The target is SixA, a phosphohistidine phosphatase from a bacterium of the Terrabacteria group. The site centres on an exposed strand and the loop leading into it, flanked by helices that carry both glutamates and leucines. The binder is a 125-residue nanobody, numbered sequentially along its chain rather than by an antibody scheme. All the complexes here are modelled, so both structures and binding outcomes are predictions, not measurements.

Target sequence: MEIYFLRHGEAVDAPPGGSDAERELTEKGHRQSAKVAGWLTANKMGFDCIVCSGRKRAQQTAEPVAEALGMQIITDGRLSGGWLTVAALADLLEELGAPERVLLVGHEPDFSEMVELLTGGVIDMKKGALAAVRCDEVRAGEGIVALLLPPKWL

Starting binder: DVQLVESGGGLVNPGGSLRLSCAASGRSLSKDFMGWFRQAPGKEREFVVAIIKGILVKDAVSLEGRFTISRDNAKNTVYLQINSLRPEDTAVYYCASVRKPRSYGRNLIDELEYWGQGTLVTVSS

At the outset, the binder's CDR2 lies along the target's strand at I73 to T75, while CDR3 reaches the target's D48, G70, Q72 and L96. Each step makes one change to the parent, meaning the best design so far.

## Step 1: V57T

V57, in the binder's CDR2, rests against the target's Q72 and I74. Bearing the V57T substitution, the binder is predicted to bind far less strongly, and the parent stays.

The variant cannot be placed reliably on the target. Threonine has nearly the shape of valine but swaps a methyl for a hydroxyl, so the likely problem is a polar group pressed against the nonpolar I74.

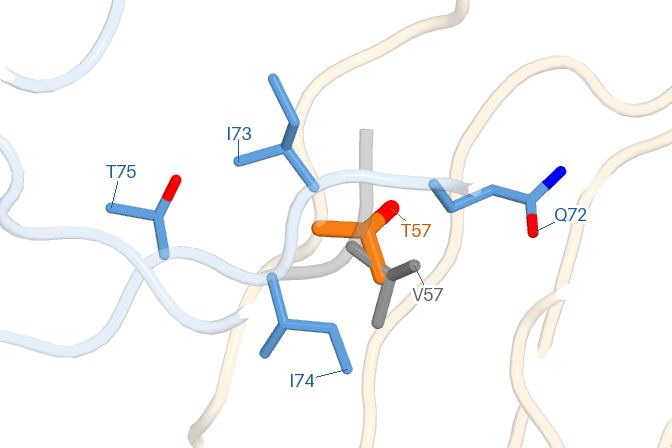
V57T near the target's Q72, I73, I74 and T75, with the old side chain gray, the new one orange and target residues blue. Here and below, any dashes link polar atoms that lie close in one sampled model; only those that persist from model to model count as bonds in the text.

## Step 2: L56T

The binder's neighbouring L56 makes a main-chain hydrogen bond with the target's T75 and also leans on that residue. Predicted engagement by the L56T variant is about unchanged, so leucine stays.

T56 keeps the hydrogen bond but gives up the packing, and the binder's framework residue A60 loses touch with the target's A66 and E67. The backbone pairing seems to matter more than those contacts.

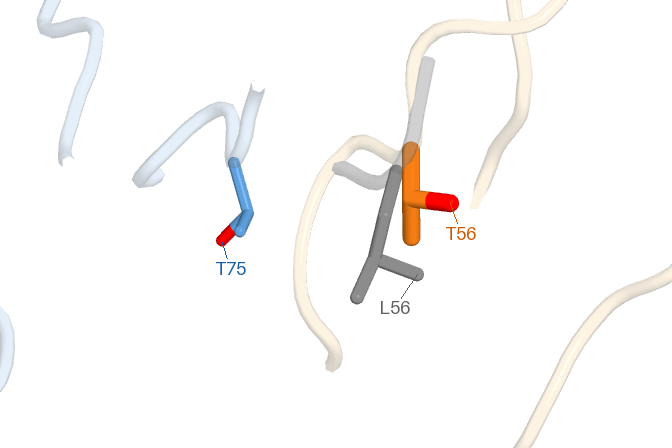
L56T beside the target's T75.

## Step 3: S103R

S103, in the binder's CDR3, only grazes the target's F47 and D48. Per the model, S103R probably enhances recognition of the target, and the variant becomes the parent.

R103 lies against D48. Its longer side chain plausibly covers surface that serine cannot reach, and a positive charge should suit this acidic spot, although no salt bridge appears.

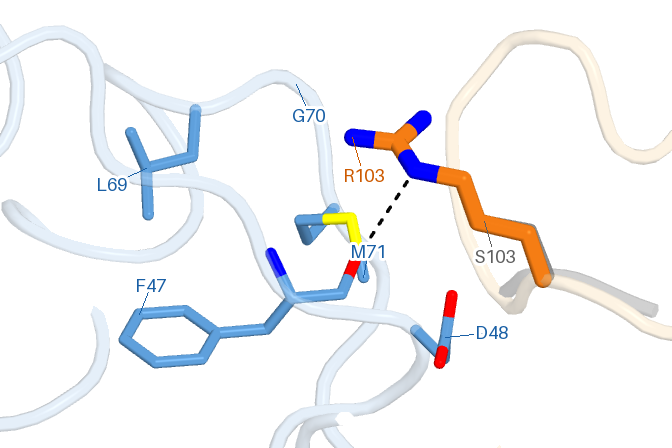
S103R with the target's F47, D48 and L69 to M71.

## Step 4: K53R

The binder's K53, in CDR2, sits against the target's helical residue E95. With K53R on the binder, predicted binding is down relative to the parent, and lysine is kept.

R53 still touches E95 and carries the same charge, so the contacts do not explain the loss. The broad guanidinium group may simply fit less comfortably than lysine's small amino group.

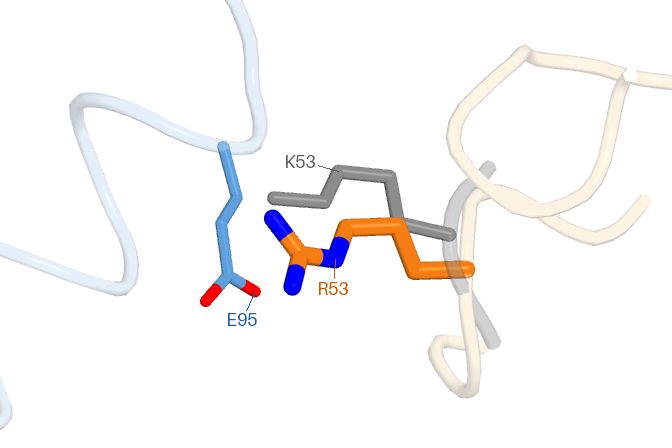
K53R next to the target's E95.

## Step 5: Y104F

The binder's Y104, in CDR3, pairs its main chain with the target's D48 and Q72. Its ring lies against C49, I74 and L96, and its hydroxyl bonds to the L96 backbone. Bearing Y104F, the binder is expected to bind less strongly, so tyrosine stays.

F104 preserves the main-chain bonds and the contacts with C49 and I74, but loses both links to L96. In this parent, the hydroxyl probably helps tie the loop to that helix.

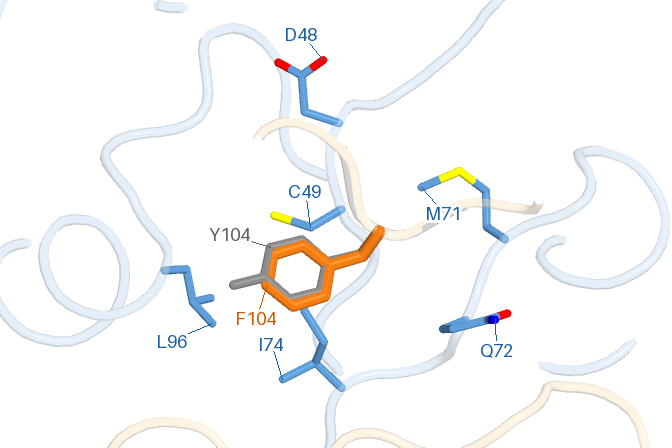
Y104F among the target's D48, C49, Q72, I74 and L96.

## Step 6: K58L

K58, in the binder's CDR2, pairs its main chain with the target's I73, rests against that residue and hydrogen bonds to the target's Q59. Modelled engagement by the K58L variant wanes sharply, and the change is dropped.

No dependable bound arrangement emerges, so the cause is uncertain. Leucine cannot make side-chain hydrogen bonds, and its forked, nonpolar end may sit badly at this partly polar edge of the site.

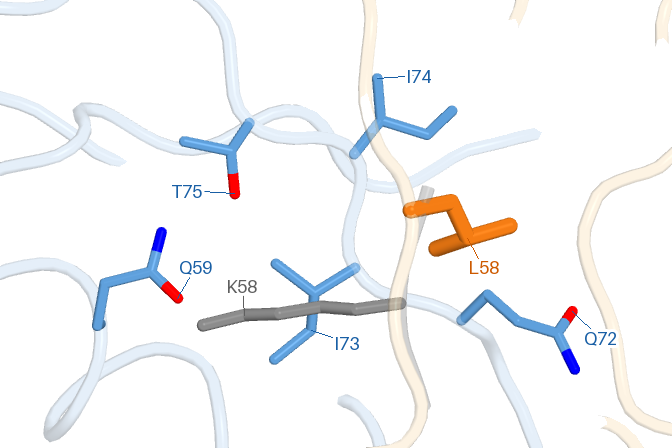
K58L, overlaid on the earlier design's pose, with the target's Q59 and Q72 to T75.

## Step 7: L56N

The binder's L56 still pairs with and leans on the target's T75. Per the model, L56N probably impairs recognition severely, and the parent is retained.

N56 merely brushes the target's I73, I74 and T75, and the main-chain hydrogen bond is gone. Since threonine is tolerated, polarity alone is an unlikely cause. Asparagine is a poor strand former and may disturb the extended backbone that the pairing requires.

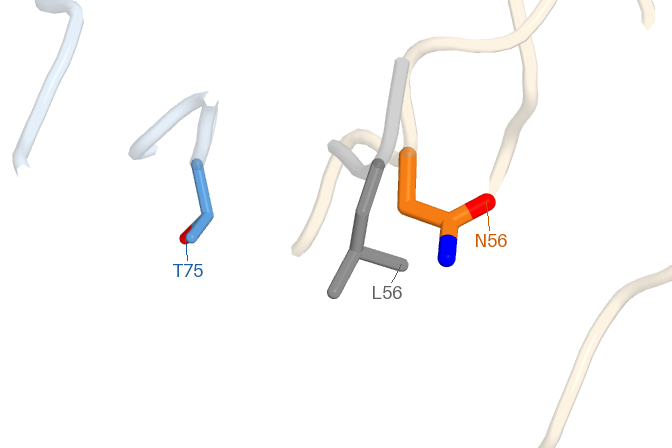
L56N beside the target's T75.

## Step 8: K58T

The binder's K58 bonds to the target's Q59 through its side chain and to I73 through its main chain. With K58T on the binder, computed binding is up, and this variant becomes the parent.

T58 keeps the main-chain pairing and adds a side-chain hydrogen bond to the I73 backbone. The link to Q59 is lost, so its absence alone cannot explain the leucine result. Threonine probably suits the position because it is compact, polar and, being beta-branched, inclined to form strands.

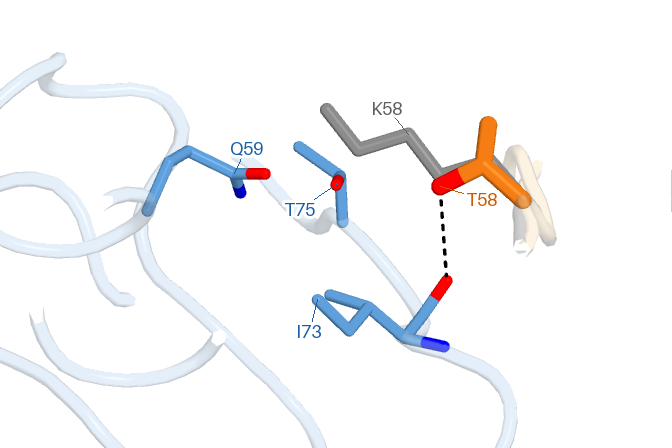
K58T with the target's Q59, I73 and T75.

## Step 9: L108F

L108, in the binder's CDR3, makes only glancing contact with the target's Q72. Bearing L108F, the binder is predicted to bind much less strongly, and leucine stays.

F108 actually sits more closely against Q72, so the contacts do not account for the drop. Perhaps the rigid ring crowds a spot where the binder's F47, V57 and Y104 already converge on that glutamine.

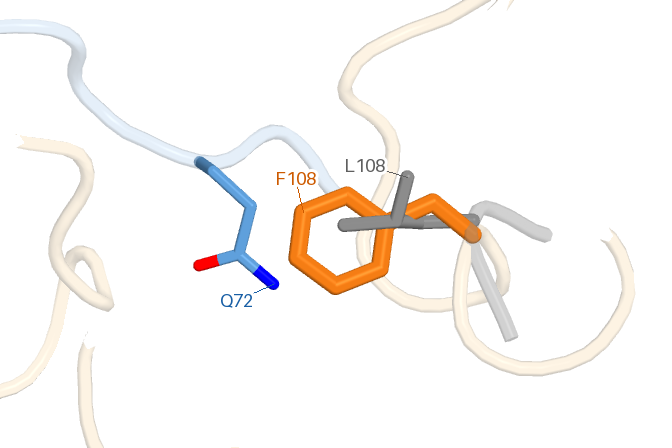
L108F next to the target's Q72.

## Step 10: G105I

The binder's G105, in CDR3, hydrogen bonds to the target's Q72 through its backbone. Predicted engagement by the G105I variant falls steeply, so glycine is kept.

The hydrogen bond survives in I105, which leaves no lost contact to blame. Glycine allows backbone angles and close approaches that a branched residue resists, and the loop may need that freedom here.

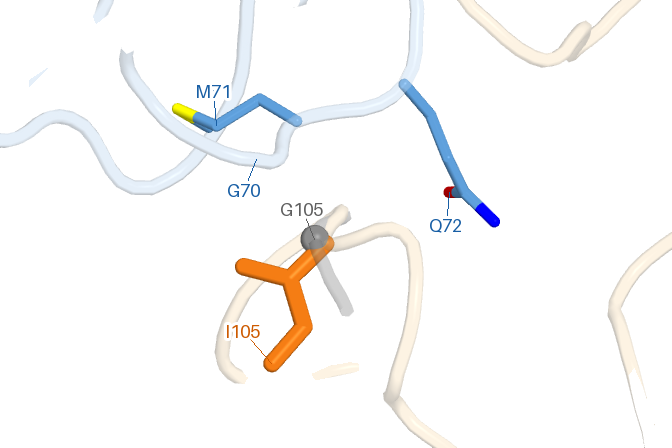
G105I against the target's G70, M71 and Q72.

## Step 11: Y104P

The binder's Y104 holds the target's D48 and Q72 by its main chain and reaches C49, I74 and L96 with its side chain. Per the model, Y104P probably impairs recognition drastically, and the parent stands.

The variant finds no convincing position on the target. Proline removes the ring, lacks a backbone NH to donate and constrains the loop. That would explain why it costs more than phenylalanine, which preserves both the ring and the pairing.

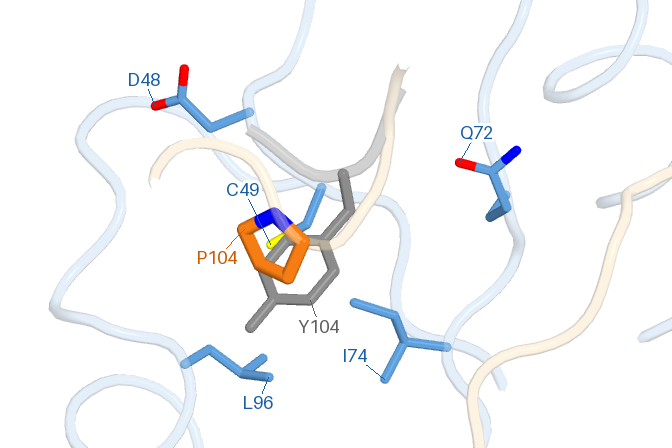
Y104P with the target's D48, C49, Q72, I74 and L96.

## Step 12: I55M

I55, in the binder's CDR2, touches the target's E95 and L96. With I55M on the binder, predicted binding rises above the parent's, and the change is carried forward.

M55 leaves E95 and contacts I74, D76, L92 and L96. Its longer, flexible side chain seems to reach into the largely hydrophobic groove between the target's strand and helix. Meanwhile the binder's T58 loses its side-chain bond to I73, and Y104 loses both links to L96. The better fit in the groove apparently outweighs those losses.

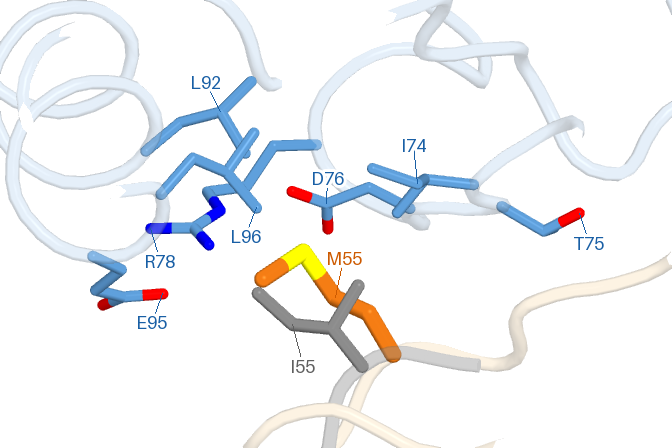
I55M among the target's I74, D76, L92, E95 and L96.

## Step 13: L108I

In the new parent, the binder's L108 rests against the target's Q72. Bearing L108I, the binder is expected to bind with much the same strength, so the parent stays.

I108 only skims Q72. Elsewhere, the binder's I52 meets the target's L96, and R103 bonds to the target's L69 backbone, without net benefit. Taken with phenylalanine, this suggests that modest size matters more here than close contact with Q72.

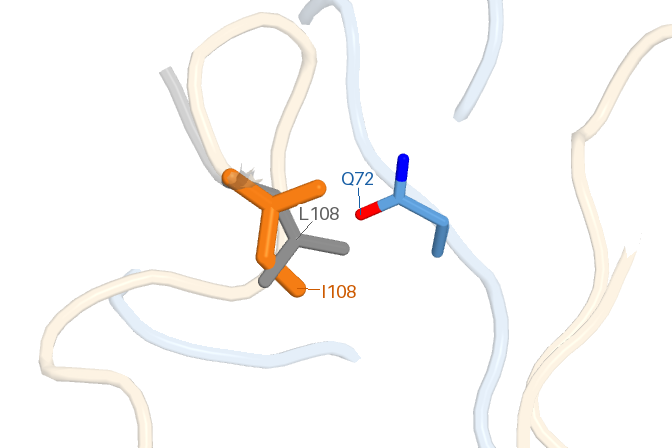
L108I next to the target's Q72.

## Step 14: L56V

The binder's L56 now engages the target only through its main-chain bond with T75. Modelled engagement by the L56V variant persists essentially unchanged, and the change is not adopted.

V56 keeps that bond, and the binder's I52 picks up a contact with the target's L96. Valine forms strands readily, which fits the idea that this position mainly supplies backbone geometry.

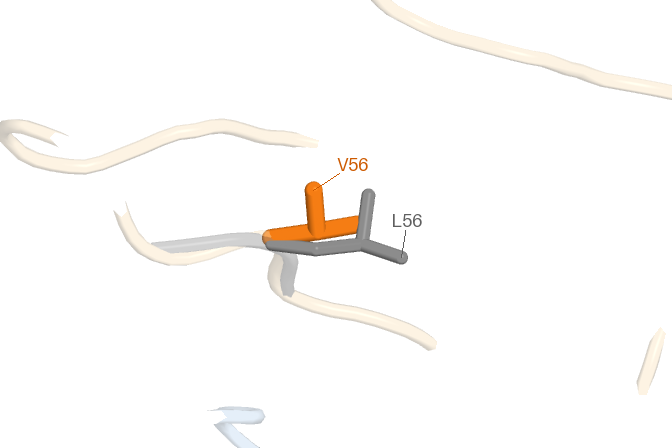
Close-up of L56V, with no target residue near enough to draw.

## Step 15: R106Y

R106, in the binder's CDR3, lies against the target's G70 and shares a main-chain hydrogen bond with it. Per the model, R106Y probably leaves recognition intact, with no gain to displace the parent.

Y106 holds the hydrogen bond but loses the packing against G70. Neither that contact nor the positive charge appears to contribute much.

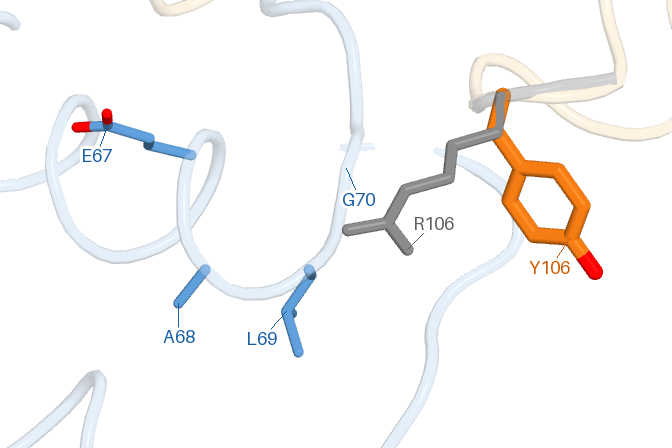
R106Y near the target's E67 to G70.

## Step 16: L56I

The binder's L56 again has just its backbone link to the target's T75. With L56I on the binder, computed binding is flat, and leucine remains.

I56 makes the same bond. Leucine, threonine, valine and isoleucine are all comfortable in a strand, which probably explains why they behave alike while asparagine does not.

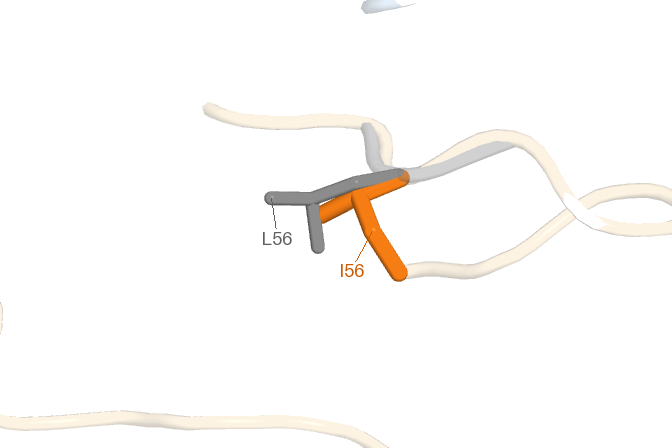
Close-up of L56I, where no target residue lies within drawing range.

## Step 17: R106L

The binder's R106 both pairs with and touches the target's G70. Bearing R106L, the binder is predicted to bind about as strongly as before, so arginine stays.

L106 retains both interactions. An uncharged aliphatic residue serves equally well, suggesting that the target's nearby E67 is not an important partner for this side chain.

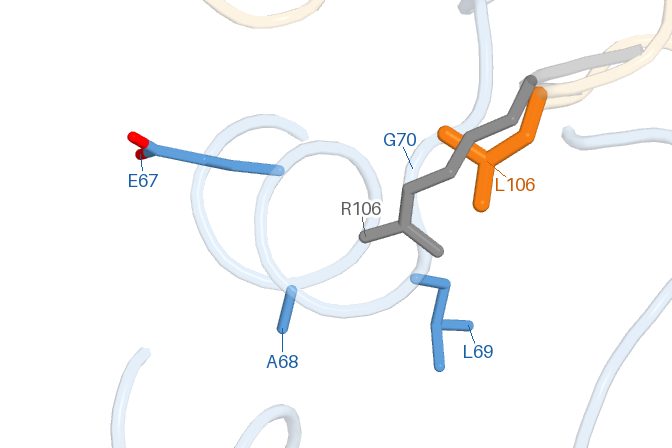
R106L near the target's E67 to G70.

## Step 18: R106K

This change keeps the charge on the binder's R106, whose partner is the target's G70. Predicted engagement by the R106K variant holds steady, and the parent is kept.

K106 preserves the hydrogen bond and the packing. Basic, aliphatic and aromatic residues all score alike in outcome here, and their shared backbone bond is the likely reason.

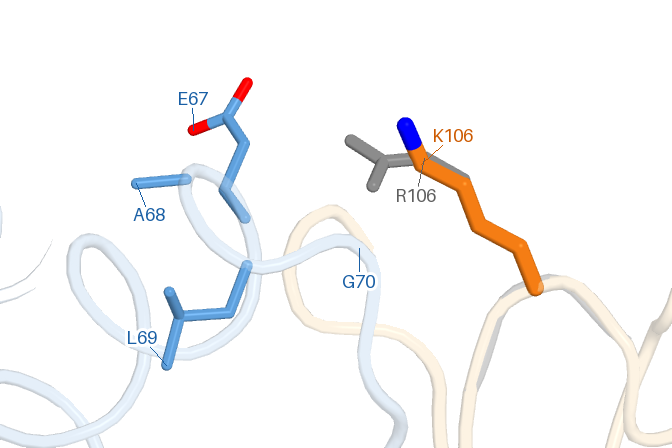
R106K near the target's E67 to G70.

## What the target wants

The best design is the one from step 12, carrying S103R, K58T and I55M. It is predicted to bind far better than the start, with a confidently modelled interface.

Final binder: DVQLVESGGGLVNPGGSLRLSCAASGRSLSKDFMGWFRQAPGKEREFVVAIIKGMLVTDAVSLEGRFTISRDNAKNTVYLQINSLRPEDTAVYYCASVRKPRRYGRNLIDELEYWGQGTLVTVSS

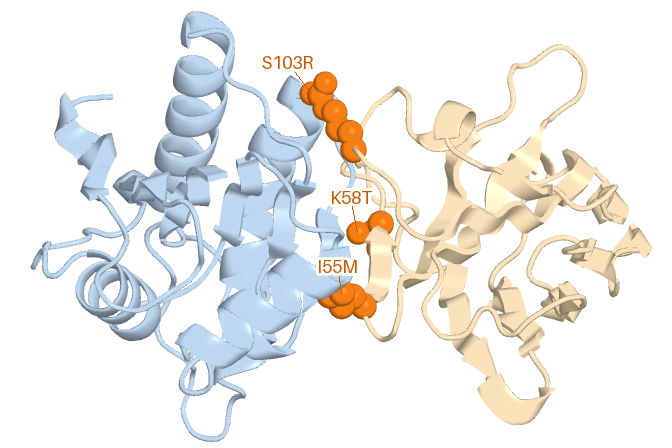
The whole final complex, with the target pale blue, the binder pale orange and side chains that differ from the start as orange spheres.

The predictions favor a binder that grips this site through its backbone. In CDR2, positions 56 and 58 pair with the target's T75 and I73. Position 56 accepts leucine or a beta-branched residue, and 58 does best with threonine. In CDR3, positions 104 to 106 bond to the target's D48, Q72 and G70, with glycine preferred at 105 and wide latitude at 106.

They also favor nonpolar side chains gathered around the target's I74: a flexible methionine at binder position 55 reaching toward L92 and L96, valine at 57 and tyrosine at 104. Position 108 suits a medium-sized aliphatic residue beside the target's Q72. Around the rim, basic residues meet acidic ones, with the binder's R103 against D48, K53 salt-bridged to E95, and the untested K100 salt-bridged to E94.

The changes to avoid, on these predictions, are those likely to upset the backbone pairing or its surroundings: asparagine at 56, a hydroxyl at 57, leucine at 58, proline at 104, and added bulk at 105 or 108. Even the conservative K53R and Y104F are disfavored in the parent where they are tested.